The target is a phage protein.

Target sequence: MAVPDEPPNDPITASLLNAFRNTCRGRRYIAGAAGAFPMRLSAREISDWLEAHPLPLPRRYVDEVMFALDDVALAKDEE

Starting nanobody sequence: EVQLLESGGGEVQPGGSLRLSCAASGFTISIALMHWYRQAPGKQREWVSTIIHSGSTFYASSVKGRFTISRDNAKNTLYLQMSSLRAEDTAVYYCAKESVSPSGDYVPYYWGQGTLVTVKP

Predicted starting complex, target first:
């Protein structure tokens, strides 16, 4: 089965994925013996993004999806 | 290898119901973000529904109240229960696995092959 190029533009995948990807660019890392470990996204980071880039979505909805995306991103490699 | 296999499509009369299934392999569905999309002939693929790992669900306005996304973690299978079906619901339905990176780099979705749902006029 061929993989499609990109999902269609829609409010859930377009705006929230964009917000998530942009907040990830500023992701903080903790140094450890085995290398740097990524810190989880915080509510403060979401707030900072939304102040500059308001979305017409309830805040709890944005938080739920952003934290879920972060959990998936940090799970990596399909445990 | 990640694989998604949809089934359960078919013909149905307006007002009818169908349940679509998406058997997943190569990853654990309970820790993933999973979607249903659909594509009607001549149209762009459109988002239908999402379930996140916590179990929260989200729906496009066009299907809210009529469709229900769910999953069975023991069977590693995603479902879409469709009810009150209308002619405009005719489409090929795809399940999809969300992929994101910690760095914010683009990662393409994984898609199934699709299952056709036809709502007779």
């Amino acid at each position: 089965m061929a993989v499609p190029d990109e999902p269609p533009n829609d409010p859930i995948t377009a705006s929230l994925l964009n917000a998530f990807r942009n907040t990830c660019r500023g992701r903080r890392y903790i140094a450890g013996a085995a290398g740097a470990f990524p810190m989880r996204l915080s509510a403060r980071e979401i707030s900072d993004w939304l102040e500059a880039h308001p979305l017409p979505l309830p805040r709890r909805y944005v938080d739920e999806v952003m934290f879920a995306l972060d959990d998936v991103a940090l799970a990596k490699d399909e445990e | 290898e990640v694989q998604l296999l949809e089934s359960g499509g078919g013909e149905v009369q307006p007002g009818g119901s169908l349940r679509l299934s998406c058997a997943a392999s190569g990853f654990t569905i309970s820790i993933a973000l999973m979607h249903w999309y659909r594509q009607a002939p001549g149209k762009q693929r459109e988002w239908v529904s999402t379930i996140i790992h916590s179990g929260s669900t989200f729906y496009a306005s066009s299907v809210k109240g009529r469709f229900t996304i769910s999953r069975d973690n023991a069977k590693n299978t995603l479902y879409l229960q469709m009810s009150s079906l209308r002619a405009e619901d005719t489409a090929v339905y795809y399940c999809a696995k969300e992929s994101v990176s910690p760095s914010g780099d683009y990662v393409p979705y994984y898609w199934g092959q699709g299952t056709l749902v036809t709502v007779k006029p």

Every binding outcome here, like every structure, comes from computation rather than measurement.

## Variant 1

If I mutate the binder's isoleucine 52 to leucine and glycine 104 to tyrosine, does binding go down?

Prediction: Yes, it drops. Binder Ile52 rests against target Glu64 and Ala68, while Gly104 grazes target Arg21 and Cys24. The variant cannot be placed reliably, so its contacts are unknown. A tyrosine may crowd the target helix, but either mutation could be responsible. The starting sequence remains the working design.

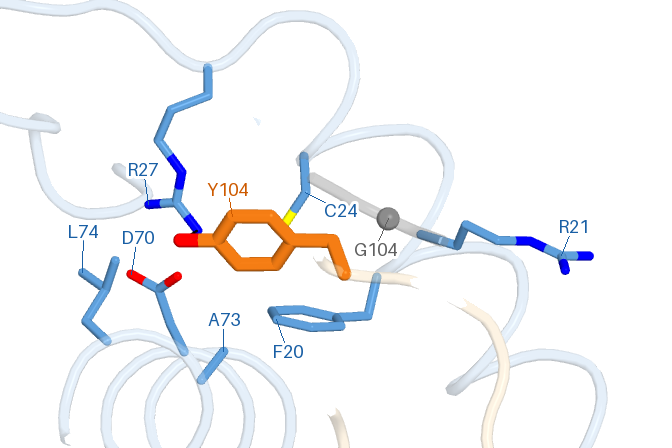
Glycine 104 to tyrosine, with the old side chain gray, the new one orange and target residues, including Phe20, Arg21 and Cys24, blue. The close-ups each come from a single predicted structure, whose polar contacts are dashed; the text goes by what most predictions agree on, which may be fewer bonds.

## Variant 2

Would isoleucine 52 to threonine plus histidine 53 to glycine make the nanobody bind any differently from the working design?

Prediction: No, essentially no differently. The smaller Thr52 keeps target Ala68 but loses Glu64, and Gly53 gives up histidine's contacts, including a hydrogen bond to target Asp71. Gains elsewhere may compensate, among them a backbone hydrogen bond between binder Tyr109 and target Asp5. Neither mutation is kept.

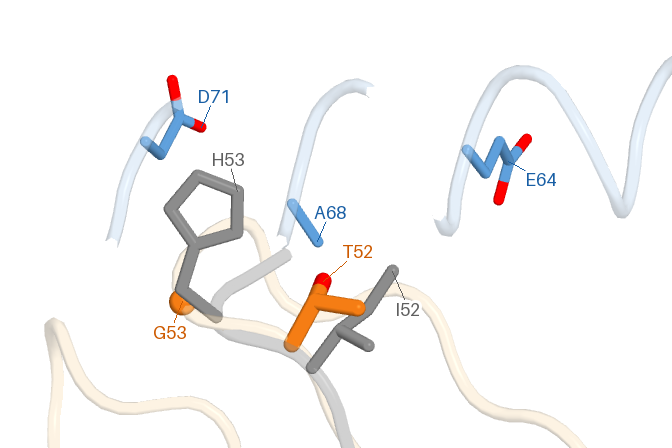
Isoleucine 52 to threonine and histidine 53 to glycine, beside target Glu64, Ala68 and Asp71.

## Variant 3

What does proline 108 to tyrosine do to affinity for the target?

Prediction: Raises it. Binder Pro108 has no lasting contact, whereas Tyr108 lies against target Pro4. The binder also shifts, and its Tyr37 gains a hydrogen bond to target Thr13. The benefit could come from the new packing or from releasing proline's constraint on the CDR3 loop. This becomes the working design.

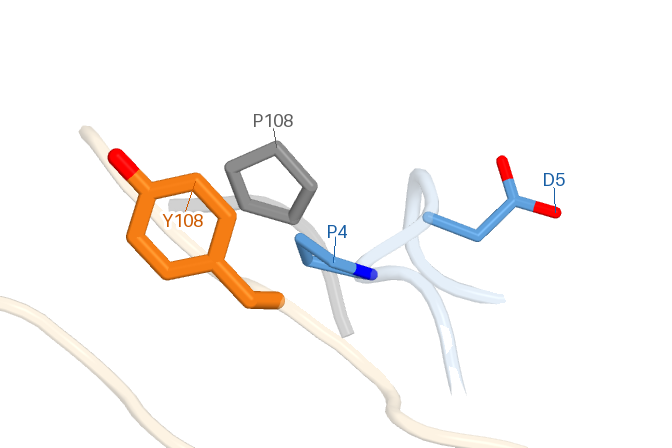
Proline 108 to tyrosine, beside target Pro4 and Asp5.

## Variant 4

At a best estimate, does histidine 53 to glycine alone strengthen, weaken or preserve binding?

Prediction: Weakens it, by this estimate. Binder His53 touches target Asp71 and forms a hydrogen bond with it. Glycine has no side chain to offer this acidic partner, and no new contact appears in exchange, which probably explains the decline. The working design keeps His53.

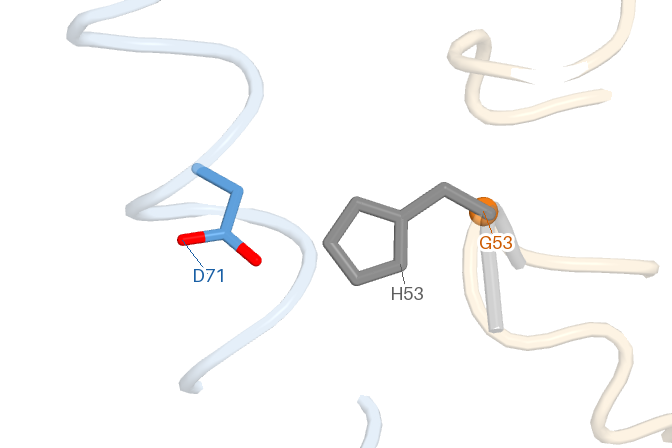
Histidine 53 to glycine, beside target Asp71.

## Variant 5

Should phenylalanine 58 to glutamine, tyrosine 109 to threonine and tyrosine 110 to phenylalanine go into affinity maturation together?

Prediction: No; they seem to undermine binding severely. Binder Phe58 sits against target Tyr61, Glu64 and Val65, Tyr109 against target Pro7 and Pro8, and Tyr110 against target Ala2 and Pro4. No dependable arrangement emerges for the variant. Losing two aromatic rings plausibly costs packing, though the three effects cannot be separated. All are set aside.

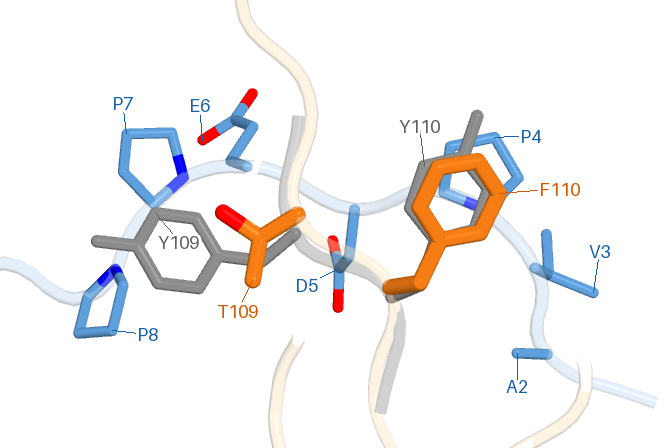
Tyrosine 109 to threonine and tyrosine 110 to phenylalanine, overlaid on the earlier design's pose beside target Ala2 through Pro8.

## Variant 6

Plainly, does glycine 26 to lysine with serine 99 to methionine help or harm binding?

Prediction: Harms it, greatly. Binder Gly26 only brushes target Glu79, as Ser99 does target Val72. Both are small, so longer side chains may crowd the interface or distort their loops, but the variant's placement is too uncertain to tell. The working design is unchanged.

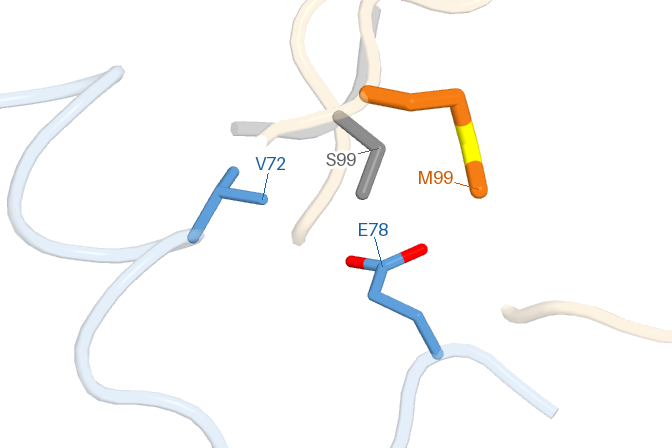
Serine 99 to methionine, beside target Val72 and Glu78.

## Variant 7

If I change phenylalanine 58 to tryptophan, does binding go down?

Prediction: Yes, it falls. Binder Trp58 keeps target Tyr61 and Glu64, reaches Arg60 and adds a hydrogen bond to Glu64. However, it loses target Val65, and binder Pro102 stops packing against target Arg27. The larger ring may fit this helix less well, despite the extra hydrogen bond. Phe58 stays.

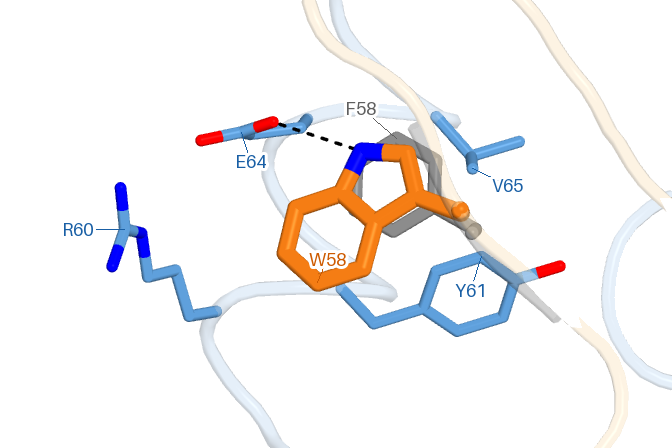
Phenylalanine 58 to tryptophan, beside target Arg60, Tyr61, Glu64 and Val65.

## Variant 8

Would serine 103 to valine leave the nanobody binding any differently?

Prediction: Yes, more weakly. Binder Ser103 lightly touches target Arg21, Cys24 and Tyr29, and the valine variant yields no trustworthy complex. Such faint contacts do not explain the loss, though a branched, nonpolar side chain may suit the loop poorly. Ser103 is retained.

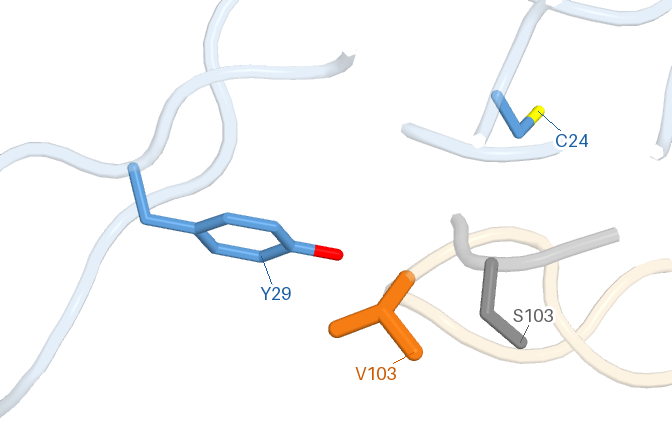
Serine 103 to valine, overlaid on the earlier design's pose beside target Cys24 and Tyr29.

## Variant 9

What do serine 56 to alanine and tyrosine 109 to aspartate together do to affinity?

Prediction: Reduce it sharply. Binder Ser56 hydrogen-bonds to target Glu64, while Tyr109 lies along target Pro7 and Pro8 and pairs backbones with Asp5. The variant's contacts are unresolved. Alanine lacks the hydroxyl, and aspartate replaces a ring with negative charge near an acidic target stretch, so either could hurt. Both are dropped.

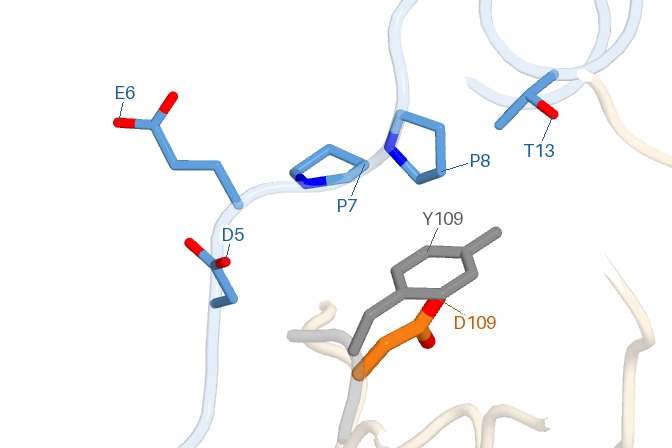
Tyrosine 109 to aspartate, overlaid on the earlier design's pose beside target Asp5, Glu6, Pro7 and Pro8.

## Variant 10

Would you estimate that phenylalanine 58 to asparagine, serine 101 to proline and proline 102 to valine together strengthen, weaken or preserve binding?

Prediction: They weaken it greatly. Binder Pro102 makes a backbone hydrogen bond to target Arg27 and nestles against Arg27, Pro38 and Leu74, while Ser101 skims target Phe20 and Ala73. The variant finds no convincing position. Moving the proline may reshape CDR3, and asparagine removes Phe58's ring. None is carried forward.

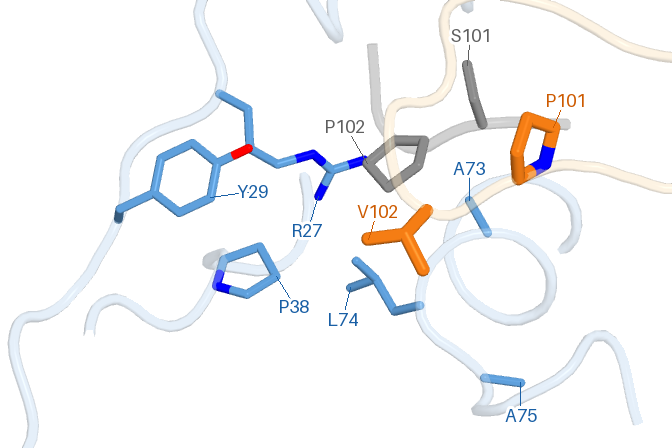
Proline 102 to valine and serine 101 to proline, near target Arg27, Pro38, Ala73 and Leu74.

## Variant 11

Do phenylalanine 58 to asparagine and glycine 104 to phenylalanine belong in affinity maturation?

Prediction: No; the pair seems to undermine binding badly. Binder position 58 loses the ring that meets target Tyr61, and position 104 gains bulk where glycine just reaches target Phe20, Arg21 and Cys24. With no reliable model of the complex, lost packing and crowding both remain possible. The working design stands.

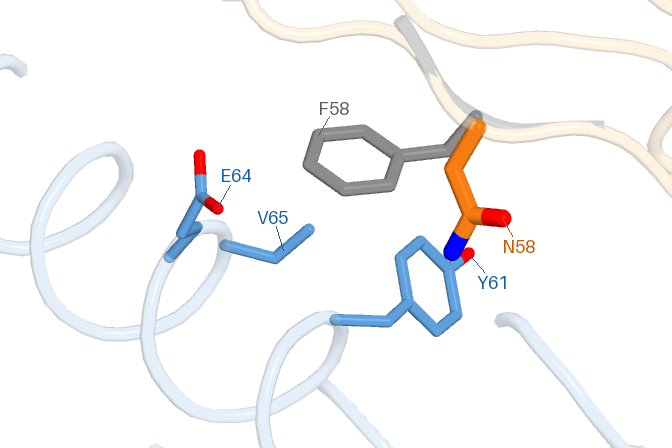
Phenylalanine 58 to asparagine, overlaid on the earlier design's pose beside target Tyr61, Glu64 and Val65.

## Variant 12

Put simply, does serine 54 to arginine with tyrosine 108 to threonine help or harm binding?

Prediction: Helps. Binder position 54 has no stable target contact before or after, and Thr108 meets target Pro4 as tyrosine does, so that contact needs no ring. Binder Tyr110 loses target Ala2. These contacts do not explain the gain. Both mutations enter the working design.

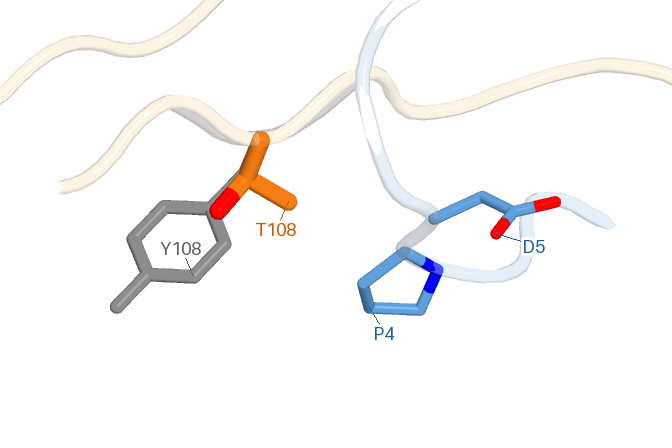
Tyrosine 108 to threonine, beside target Pro4 and Asp5.

## Variant 13

If I introduce serine 101 to valine and proline 102 to tyrosine, does binding go down?

Prediction: Yes, steeply. Binder Ser101 lies at the edge of target Phe20 and Ala73, and Pro102 holds target Arg27 and Pro38. The new contacts cannot be assigned. As in variant 10, the loop may depend on a small residue followed by a rigid proline. Neither mutation is adopted.

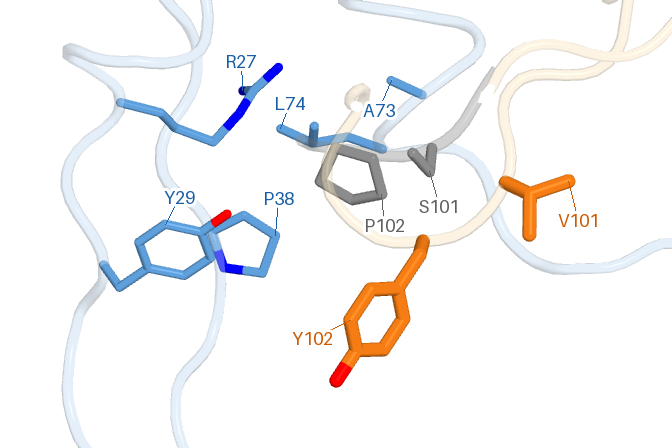
Proline 102 to tyrosine and serine 101 to valine, overlaid on the earlier design's pose near target Arg27, Tyr29 and Pro38.

## Variant 14

Would histidine 53 to glycine make the current working design bind any differently?

Prediction: Yes, more weakly. The hydrogen bond to target Asp71 disappears, and Gly53 scarcely reaches target Ala68. The binder shifts, and its Tyr37 loses target Pro8 and Thr13. New contacts, such as binder Leu33 with target Val72, apparently do not compensate. The mutation is set aside.

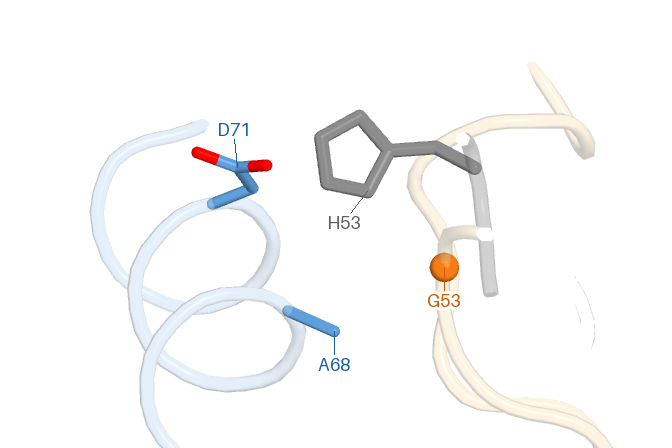
Histidine 53 to glycine, beside target Ala68 and Asp71.

## Variant 15

What does returning arginine 54 to serine do to affinity?

Prediction: Leaves it about the same. Neither binder residue engages the target consistently. This suggests that the gain in variant 12 comes mainly from Thr108. The working design keeps Arg54.

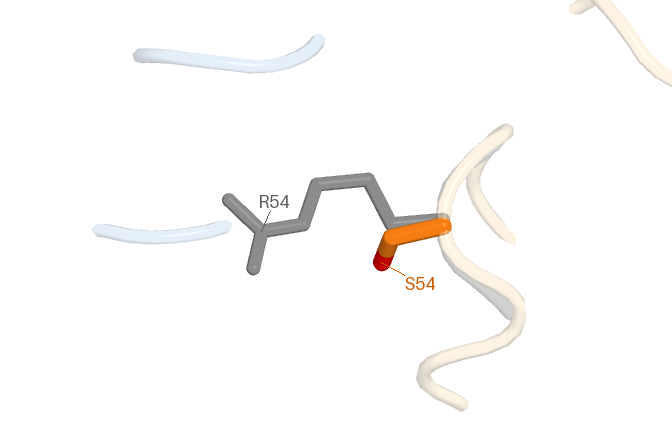
Arginine 54 to serine, with no target residue close enough to be drawn.

## Variant 16

By your best estimate, do histidine 53 to glycine, arginine 54 to serine and glutamate 98 to leucine together strengthen, weaken or preserve binding?

Prediction: They strengthen it greatly. Binder Glu98 holds a charge at the fringe of nonpolar target Leu17, Leu69 and Val72, whereas Leu98 settles against target Ile12. The binder shifts: Gly53 loses target Asp71, but Ser54 hydrogen-bonds to target Glu64, and Gly26 pairs backbones with target Glu78. Since neither of the other mutations helps alone, leucine's better chemical match is the likeliest cause, although the three may cooperate. All are kept.

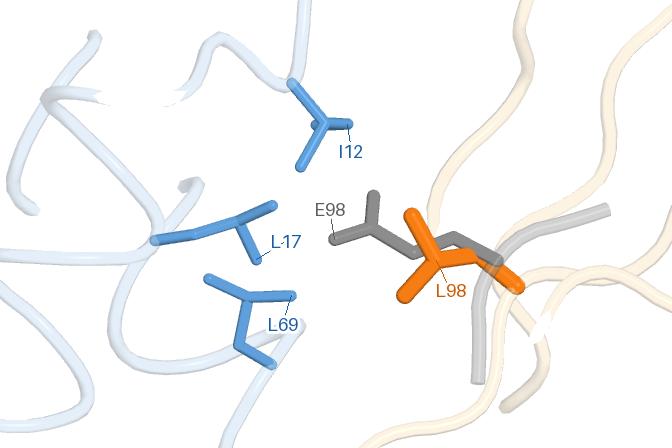
Glutamate 98 to leucine, beside target Ile12, Leu17 and Leu69.

## What the predictions favor

Variant 16 ranks best overall, with far stronger predicted binding than the start and a confidently modelled interface. Its net mutations are histidine 53 to glycine, glutamate 98 to leucine and proline 108 to threonine.

Final sequence: EVQLLESGGGEVQPGGSLRLSCAASGFTISIALMHWYRQAPGKQREWVSTIIGSGSTFYASSVKGRFTISRDNAKNTLYLQMSSLRAEDTAVYYCAKLSVSPSGDYVTYYWGQGTLVTVKP

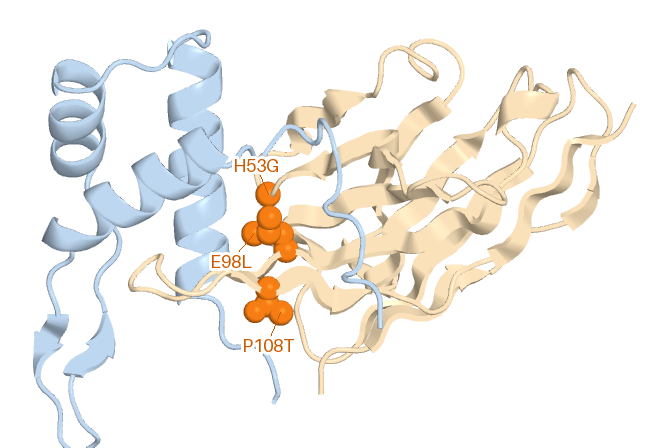
The whole final complex, with the target pale blue, the binder pale orange and side chains that differ from the start as orange spheres.

The predictions favor a nonpolar center, with binder Leu33 and Leu98 on target Ile12, and binder Val100 among target Phe20, Leu69, Val72 and Ala73. Around it, polar groups meet the target's acids: binder Ser54 and Ser56 bond to Glu64, binder Tyr37 and Tyr109 bond to Asp10, and binder Lys97 forms a salt bridge with Asp77.

On the binder, they also favor phenylalanine at 58 against target Tyr61, proline at 102 against target Arg27 and Pro38, and threonine at 108. They disfavor removing His53 on its own, or replacing Ser103 with valine. Enlarging the small residues at 99, 101 and 104 or stripping the ring from 109 also looks best avoided, though that evidence comes only from combined mutations.